User: How does this minibinder sit on its target, a short-chain dehydrogenase/reductase from Rubrobacter xylanophilus?

Target: MSSVEAELRGRVVAVLDAASPWGEAVARRLAASGARLVLGGRSRERLVALEGEIGGGRVVAVGVHPAKRHHLEHLVEAAVEEFGVLDFLLFAARASAPPLSRLDAGALERSVDVNFRGLVYALAAALPALRSRGGTFAYLCAGPEEPDPLYEAARAAAGSLLRAAGRELGGEGVRFCELVVGGGADGERVAGEVLRLLSTRDQGGFLLRHLPGGT

Starting design: MRRIRVRDLDTGEEYVFTYRYTPKGDLRLVLHVDGESIIYYAKYDPRTGRYRDPFDDRPPPENSYIEILEEDI

Structure prediction before any mutation:
């Protein structure tokens, strides 16, 4: 058993959106390491398929919209009800938006709602449980690779928020992590880096990591 | 296992779930699909006495409700 697996065994991790490509890869690796999972997301079909693939009594799927406050509160509630605690919340939800020259009606609202408001709601919902355990809120996001300036702005705001949260709450042992993934990184590389980040014992506070793209 | 029949007031679709009420008075609805299950929570809205539609993407107050047709099936 690796030190990563030893540290993650028995940990309760909420993954949102678990139906995303990176979310699915991370969920599979966490399950293989003995973690217990709450799989949150929109796609019923993909969540159910992932739940079936993982199997056993260590996973529960919860249908949630990443921009709805009460859905994110229910996601955390499910973790506590099913497994008694929440150790880690991984926020991997994203809404892509077109370049500024091609914005459609509603693009701003959708991007802000998922990429920023949803992150704030998830953080607020999880904080009481994370504070009680010295847990981690981890933000998994994409670095710049193609024009999506609304996403870039939302990610920058989220990063600023997590740094501020680290200053406010790091002394209580809560970790706030931002993992920025370069273009072309595959899901297994992303999952490996997430697992290393979650399994590392640090002081509380804010941590920024970059995973280089392509190779 | 207790089952409940509901109608999605946005789509008109009917579902049968295994269910219970949460301590806060919300509905915890379990949909069984292909031998697996997925949990949905319908939040109680005290202003209307109804439960918010967990499938409707629109934010409150625009999002719809579900209607309980029959309990303890």
């Amino acid at each position: 058993m690796s030190s990563v697996e030893a540290e993650l065994r028995g940990r309760v991790v909420a993954v949102l959106d678990a139906a995303s490509p990176w979310g699915e890869a991370v969920a599979r690796r966490l399950a293989a390491s003995g973690a217990r999972l709450v799989l949150g997301g929109r796609s019923r079909e993909r969540l159910v398929a992932l739940e079936g693939e993982i199997g056993g009594g260590r996973v529960v799927a919860v249908g949630v919209h990443p921009a709805k406050r009460h859905h994110l509160e229910h996601l955390v509630e499910a973790a506590v009800e099913e497994f008694g605690v929440l150790d880690f919340l991984l926020f991997a939800a994203r809404a892509s938006a077109p370049p500024l020259s091609r914005l459609d009606a509603g693009a701003l609202e959708r991007s802000v709602d998922v990429n920023f408001r949803g992150l704030v709601y998830a953080l607020a919902a999880a904080l009481p449980a994370l504070r009680s355990r010295g847990g981690t809120f981890a933000y998994l996001c994409a670095g710049p690779e193609e024009p999506d300036p609304l996403y870039e702005a939302a990610r920058a705001a989220a990063g600023s928020l997590l740094r501020a949260a680290g200053r406010e709450l790091g002394g209580e042992g809560v970790r706030f992590c931002e993992l920025v993934v370069g273009g072309g990184a595959d899901g297994e590389r992303v999952a490996g880096e997430v697992l290393r980040l979650l399994s590392t014992r640090d002081q509380g506070g804010f941590l920024l990591r970059h995973l280089p793209g392509g190779t | 296992m207790r089952r409940i029949r509901v109608r999605d007031l946005d789509t008109g679709e009917e579902y049968v779930f295994t269910y219970r009420y949460t301590p806060k008075g919300d509905l915890r609805l379990v949909l069984h699909v292909d031998g697996e299950s997925i949990i949905y929570y319908a939040k109680y809205d005290p202003r209307t006495g109804r439960y918010r539609d967990p499938f409707d993407d629109r934010p409150p107050p625009e999002n719809s409700y579900i209607e309980i047709l029959e309990e303890d099936i």

Model: Its fourth strand pairs with a target strand, Ile39 making backbone hydrogen bonds to target Ala61 and Gly63. Binder Ile38, Tyr40 and Tyr41 pack alongside, while a loop reaches target Arg42 and Lys68. All structures and outcomes here are computed, with no experimental test.

User: Is R20M+P54S a help, a hindrance, or neither?

Model: A large predicted hindrance. Binder Arg20's salt bridge to target Glu81 disappears, and loop residue 54 grazes target Lys68 instead of His71. Neighbouring contacts shift too, so neither mutation can be singled out.

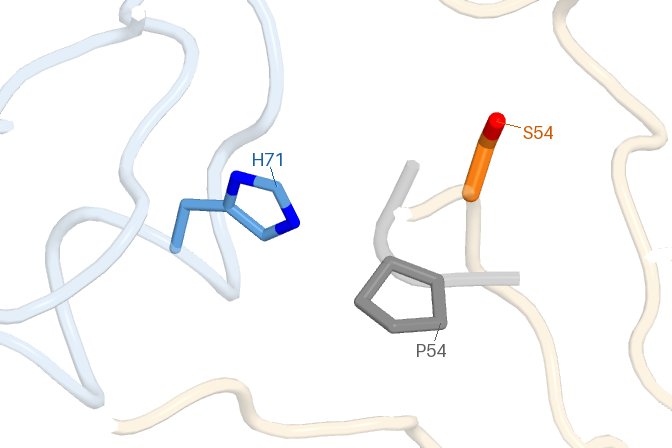
P54S near target His71, with the old side chain gray, the new orange and target residues blue. These views use one predicted model apiece and draw its polar contacts as dashes; the discussion ignores those that don't recur across predictions.

User: Following P60I+P61I, how does binding compare with the parent, the best design so far?

Model: It is predicted to be far worse. Neither proline has a steady contact, and Ile60 gains packing against target Ala67 and Asp113. Removing two rigid prolines may cost the loop its shape.

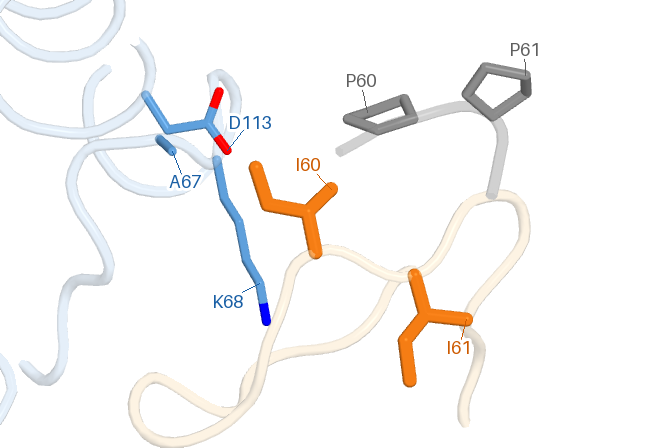
P60I+P61I near target Ala67, Lys68 and Asp113, with the parent overlaid on the new pose.

User: Would L31P+V33A strengthen the grip?

Model: No, the modelled grip weakens sharply, with no reliable placement. The parent's Leu31 and Val33 rest against target Arg44 and Val48. Proline may disrupt their strand, and alanine offers less packing surface.

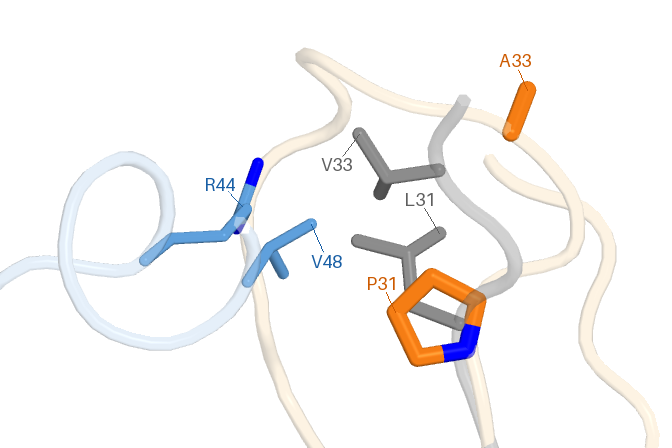
L31P+V33A overlaid on the parent's pose, beside target Arg44 and Val48.

User: Is Y40W+D56Y favourable or unfavourable?

Model: Strongly unfavourable in the prediction, which leaves the pose uncertain. In the parent, Tyr40 hydrogen-bonds to target Arg44, and Asp56 has a backbone hydrogen bond with target Lys68. The larger replacements may not fit.

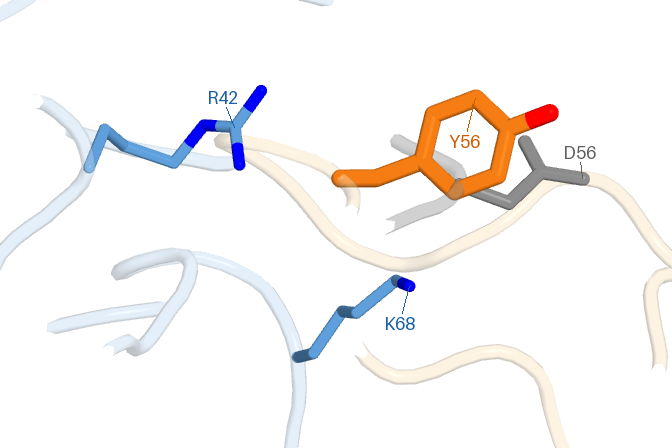
D56Y overlaid on the parent's pose, near target Arg42 and Lys68.

User: Would you keep D53E+N63S or drop it?

Model: Either way; predicted binding hardly shifts, so the parent stays. The longer Glu53 forms a salt bridge with target Lys68, which binder residue 63 stops grazing. Binder Asp57 loses its bridge to target Arg42, perhaps offsetting the gain.

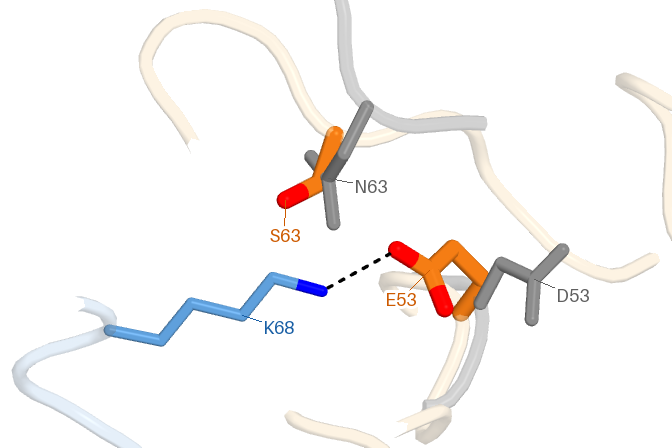
D53E+N63S beside target Lys68.

User: Is E36Y+Y41F an upgrade or a downgrade?

Model: A steep predicted downgrade, without a dependable pose. Binder Glu36 normally lies against target Val48 and Gly52, and binder Tyr41 against target Val62, His74 and Ala78. Either the added bulk or the missing hydroxyl could be responsible.

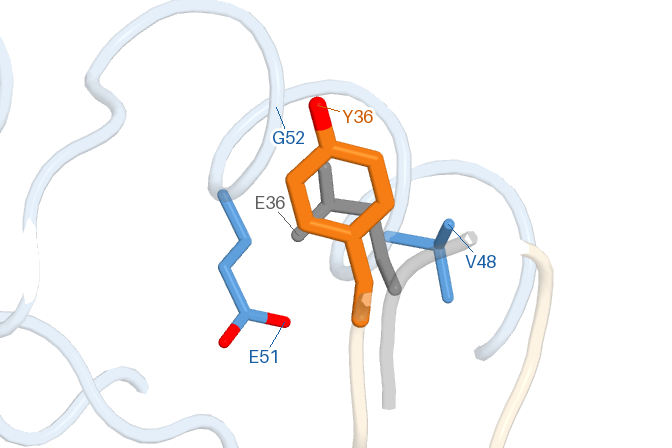
E36Y beside target Val48, Glu51 and Gly52.

User: What is your verdict on P54S+F55Y?

Model: A major hindrance, as modelled. Light touches become packing against target Lys68 and a backbone hydrogen bond with target His70, while other loop contacts vanish. Both steps containing P54S fare badly, hinting that the proline shapes the loop, though neither isolates it.

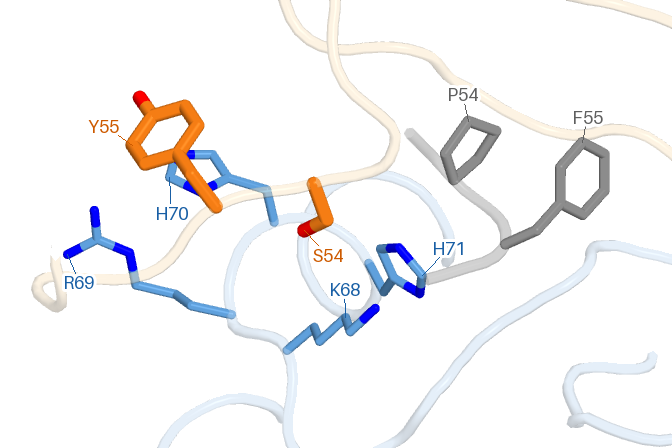
P54S+F55Y near target Lys68, His70 and His71, with the parent overlaid on the new pose.

User: How does E36R+K43Q compare with the parent?

Model: It is predicted to bind better and becomes the parent. Arg36 still packs against target Val48 and Gly52, but the swap removes a negative charge beside target Glu51, plausibly easing repulsion. Gln43 retains contact with target His70, and binder Pro60 and Glu62 gain packing against target Lys68. The mutations' separate contributions are unknown.

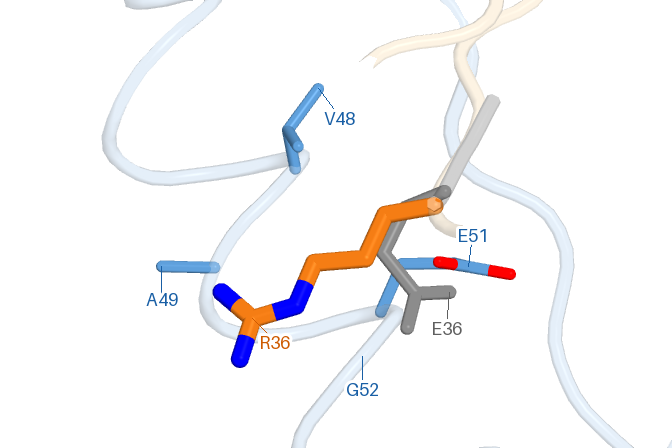
E36R beside target Val48, Glu51 and Gly52.

User: Would R20Y+E62W tighten the hold?

Model: No, expected binding falls steeply and the placement becomes unclear. Tyrosine cannot reproduce Arg20's salt bridge to target Glu81, and tryptophan may crowd target Lys68 and His70, where the parent's Glu62 sits.

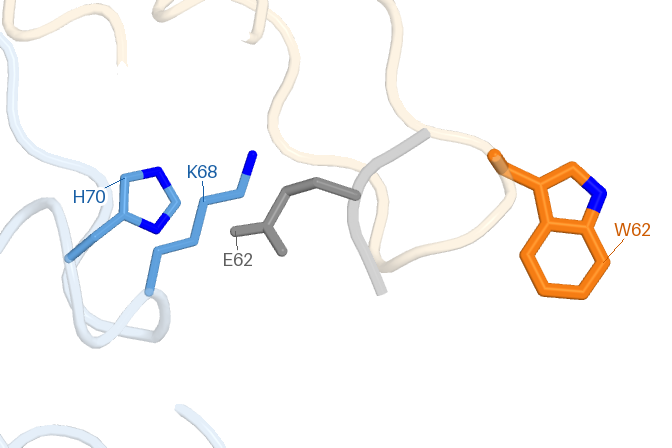
E62W overlaid on the parent's pose, beside target Lys68 and His70.

User: State whether Y40S+P59R is favourable or unfavourable.

Model: Very unfavourable by prediction, with no trustworthy pose. Serine is probably too short to replace Tyr40 against target Arg44 and Gly63. Binder Pro59 only brushes target Asp113, but may stiffen its own loop.

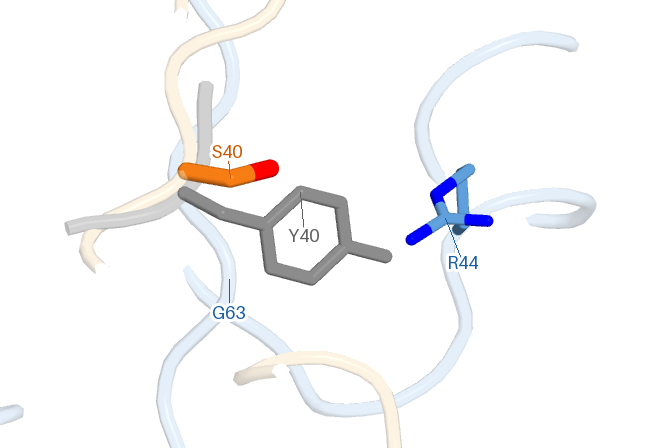
Y40S beside target Arg44 and Gly63.

User: Would you keep or drop D10R+E62D?

Model: Keep it; predicted binding improves, making this the parent. The shorter Asp62 preserves packing against target Lys68 and His70, adding a salt bridge to the former and a hydrogen bond to the latter. Binder residue 10 has no steady contact before or after, so Asp62 is the likelier cause, though it is not tried alone.

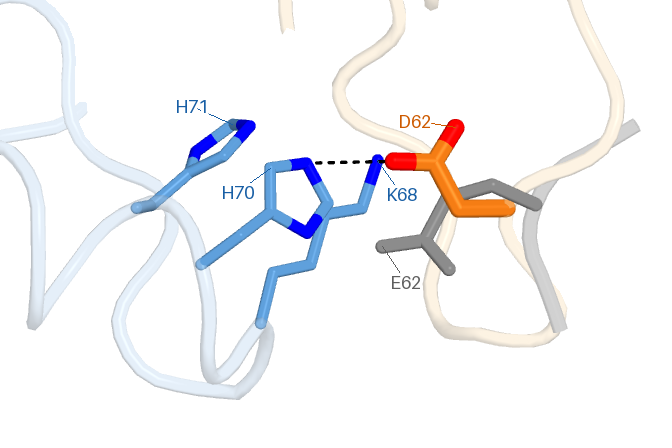
E62D beside target Lys68, His70 and His71.

User: Is I39L+D56A an upgrade or a downgrade?

Model: Neither; a predicted sideways move, and the parent stays. Leu39 preserves the strand pairing and the packing against target Val60 and Val62. Ala56 trades a backbone hydrogen bond with target Lys68 for packing against target Arg42, Gly63 and Val64, while binder Asp57 loses its salt bridge.

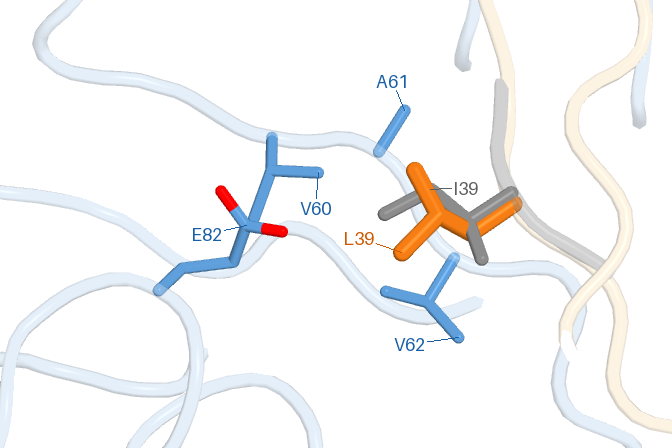
I39L beside target Val60, Ala61 and Val62.

User: Does R36M+Y40F help, hinder, or neither?

Model: It greatly hinders modelled binding, leaving no convincing pose. Methionine removes the positive charge from the contact with target Val48 and Gly52, and phenylalanine lacks the hydroxyl for bonding to target Arg44. Either loss could matter.

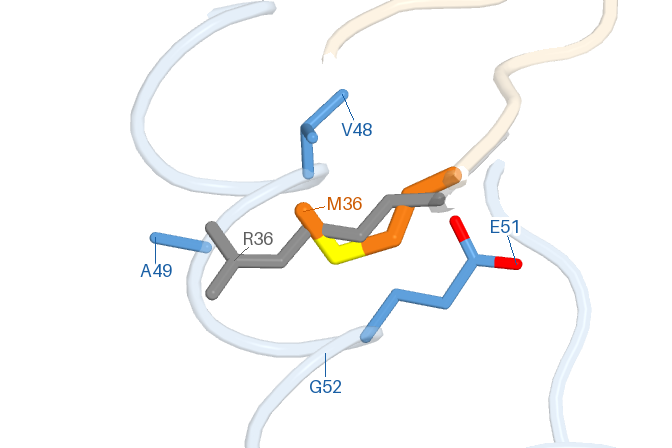
R36M beside target Val48, Glu51 and Gly52.

User: Following I38Y+Y40Q, how does binding compare?

Model: It is computed to be much worse than the parent's. Tyr38 loses isoleucine's contacts with target Leu47 and Val62, suggesting a poorer hydrophobic fit. Gln40 hydrogen-bonds to the backbone of target Gly63 but gives up target Arg44.

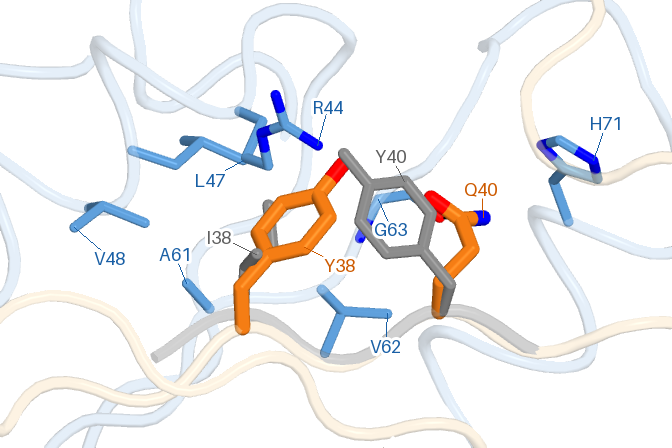
I38Y+Y40Q among target Arg44, Leu47, Val62 and Gly63.

User: Would I38K+I39L strengthen the grip?

Model: No, the predicted grip is far weaker, and the pose is unresolved. Since Leu39 is tolerated in an earlier step, suspicion falls on Lys38, which would push a charge against target Leu47, Val48 and Val62.

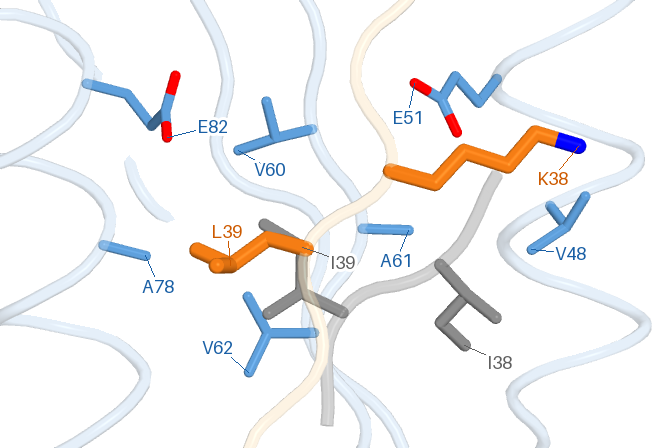
I38K+I39L near target Val48, Val60, Ala61 and Val62.

User: Which design comes out best overall?

Model: The one carrying D10R+E36R+K43Q+E62D, which has a confidently modelled interface and is predicted to bind better than the start.

Final design: MRRIRVRDLRTGEEYVFTYRYTPKGDLRLVLHVDGRSIIYYAQYDPRTGRYRDPFDDRPPPDNSYIEILEEDI

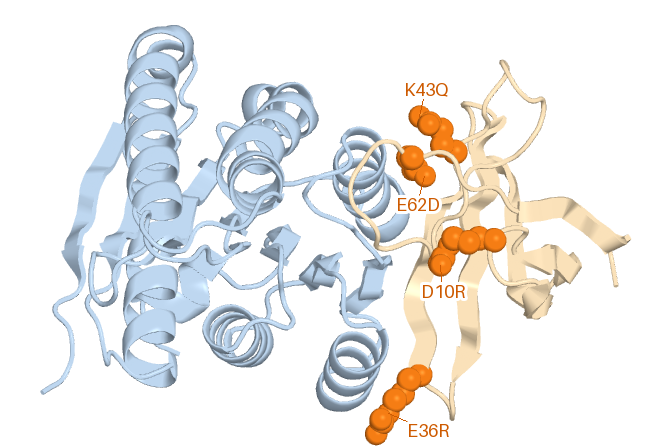
The final complex, with the target pale blue, the binder pale orange and the mutated side chains as orange spheres.

User: What does this target want from a binder?

Model: The predictions favour a strand paired with target Ala61 and Gly63. On the binder, that means isoleucine at 38 for the hydrophobic patch, isoleucine or leucine at 39, and tyrosines at 40 and 41, the first bonding to target Arg44.

Around this core they favour compatible charges: binder Arg20 and Arg28 opposite target Glu81 and Glu82, binder Arg36 in place of an acid near target Glu51, and binder Asp62 against target Lys68 and His70.

Because the mutations come in pairs, the cautions are inferences: avoid charge or an aromatic ring at binder position 38, replacing its Tyr40 or Arg20, putting proline into its third strand, or stripping prolines from its contact loop, even when doing so adds contacts.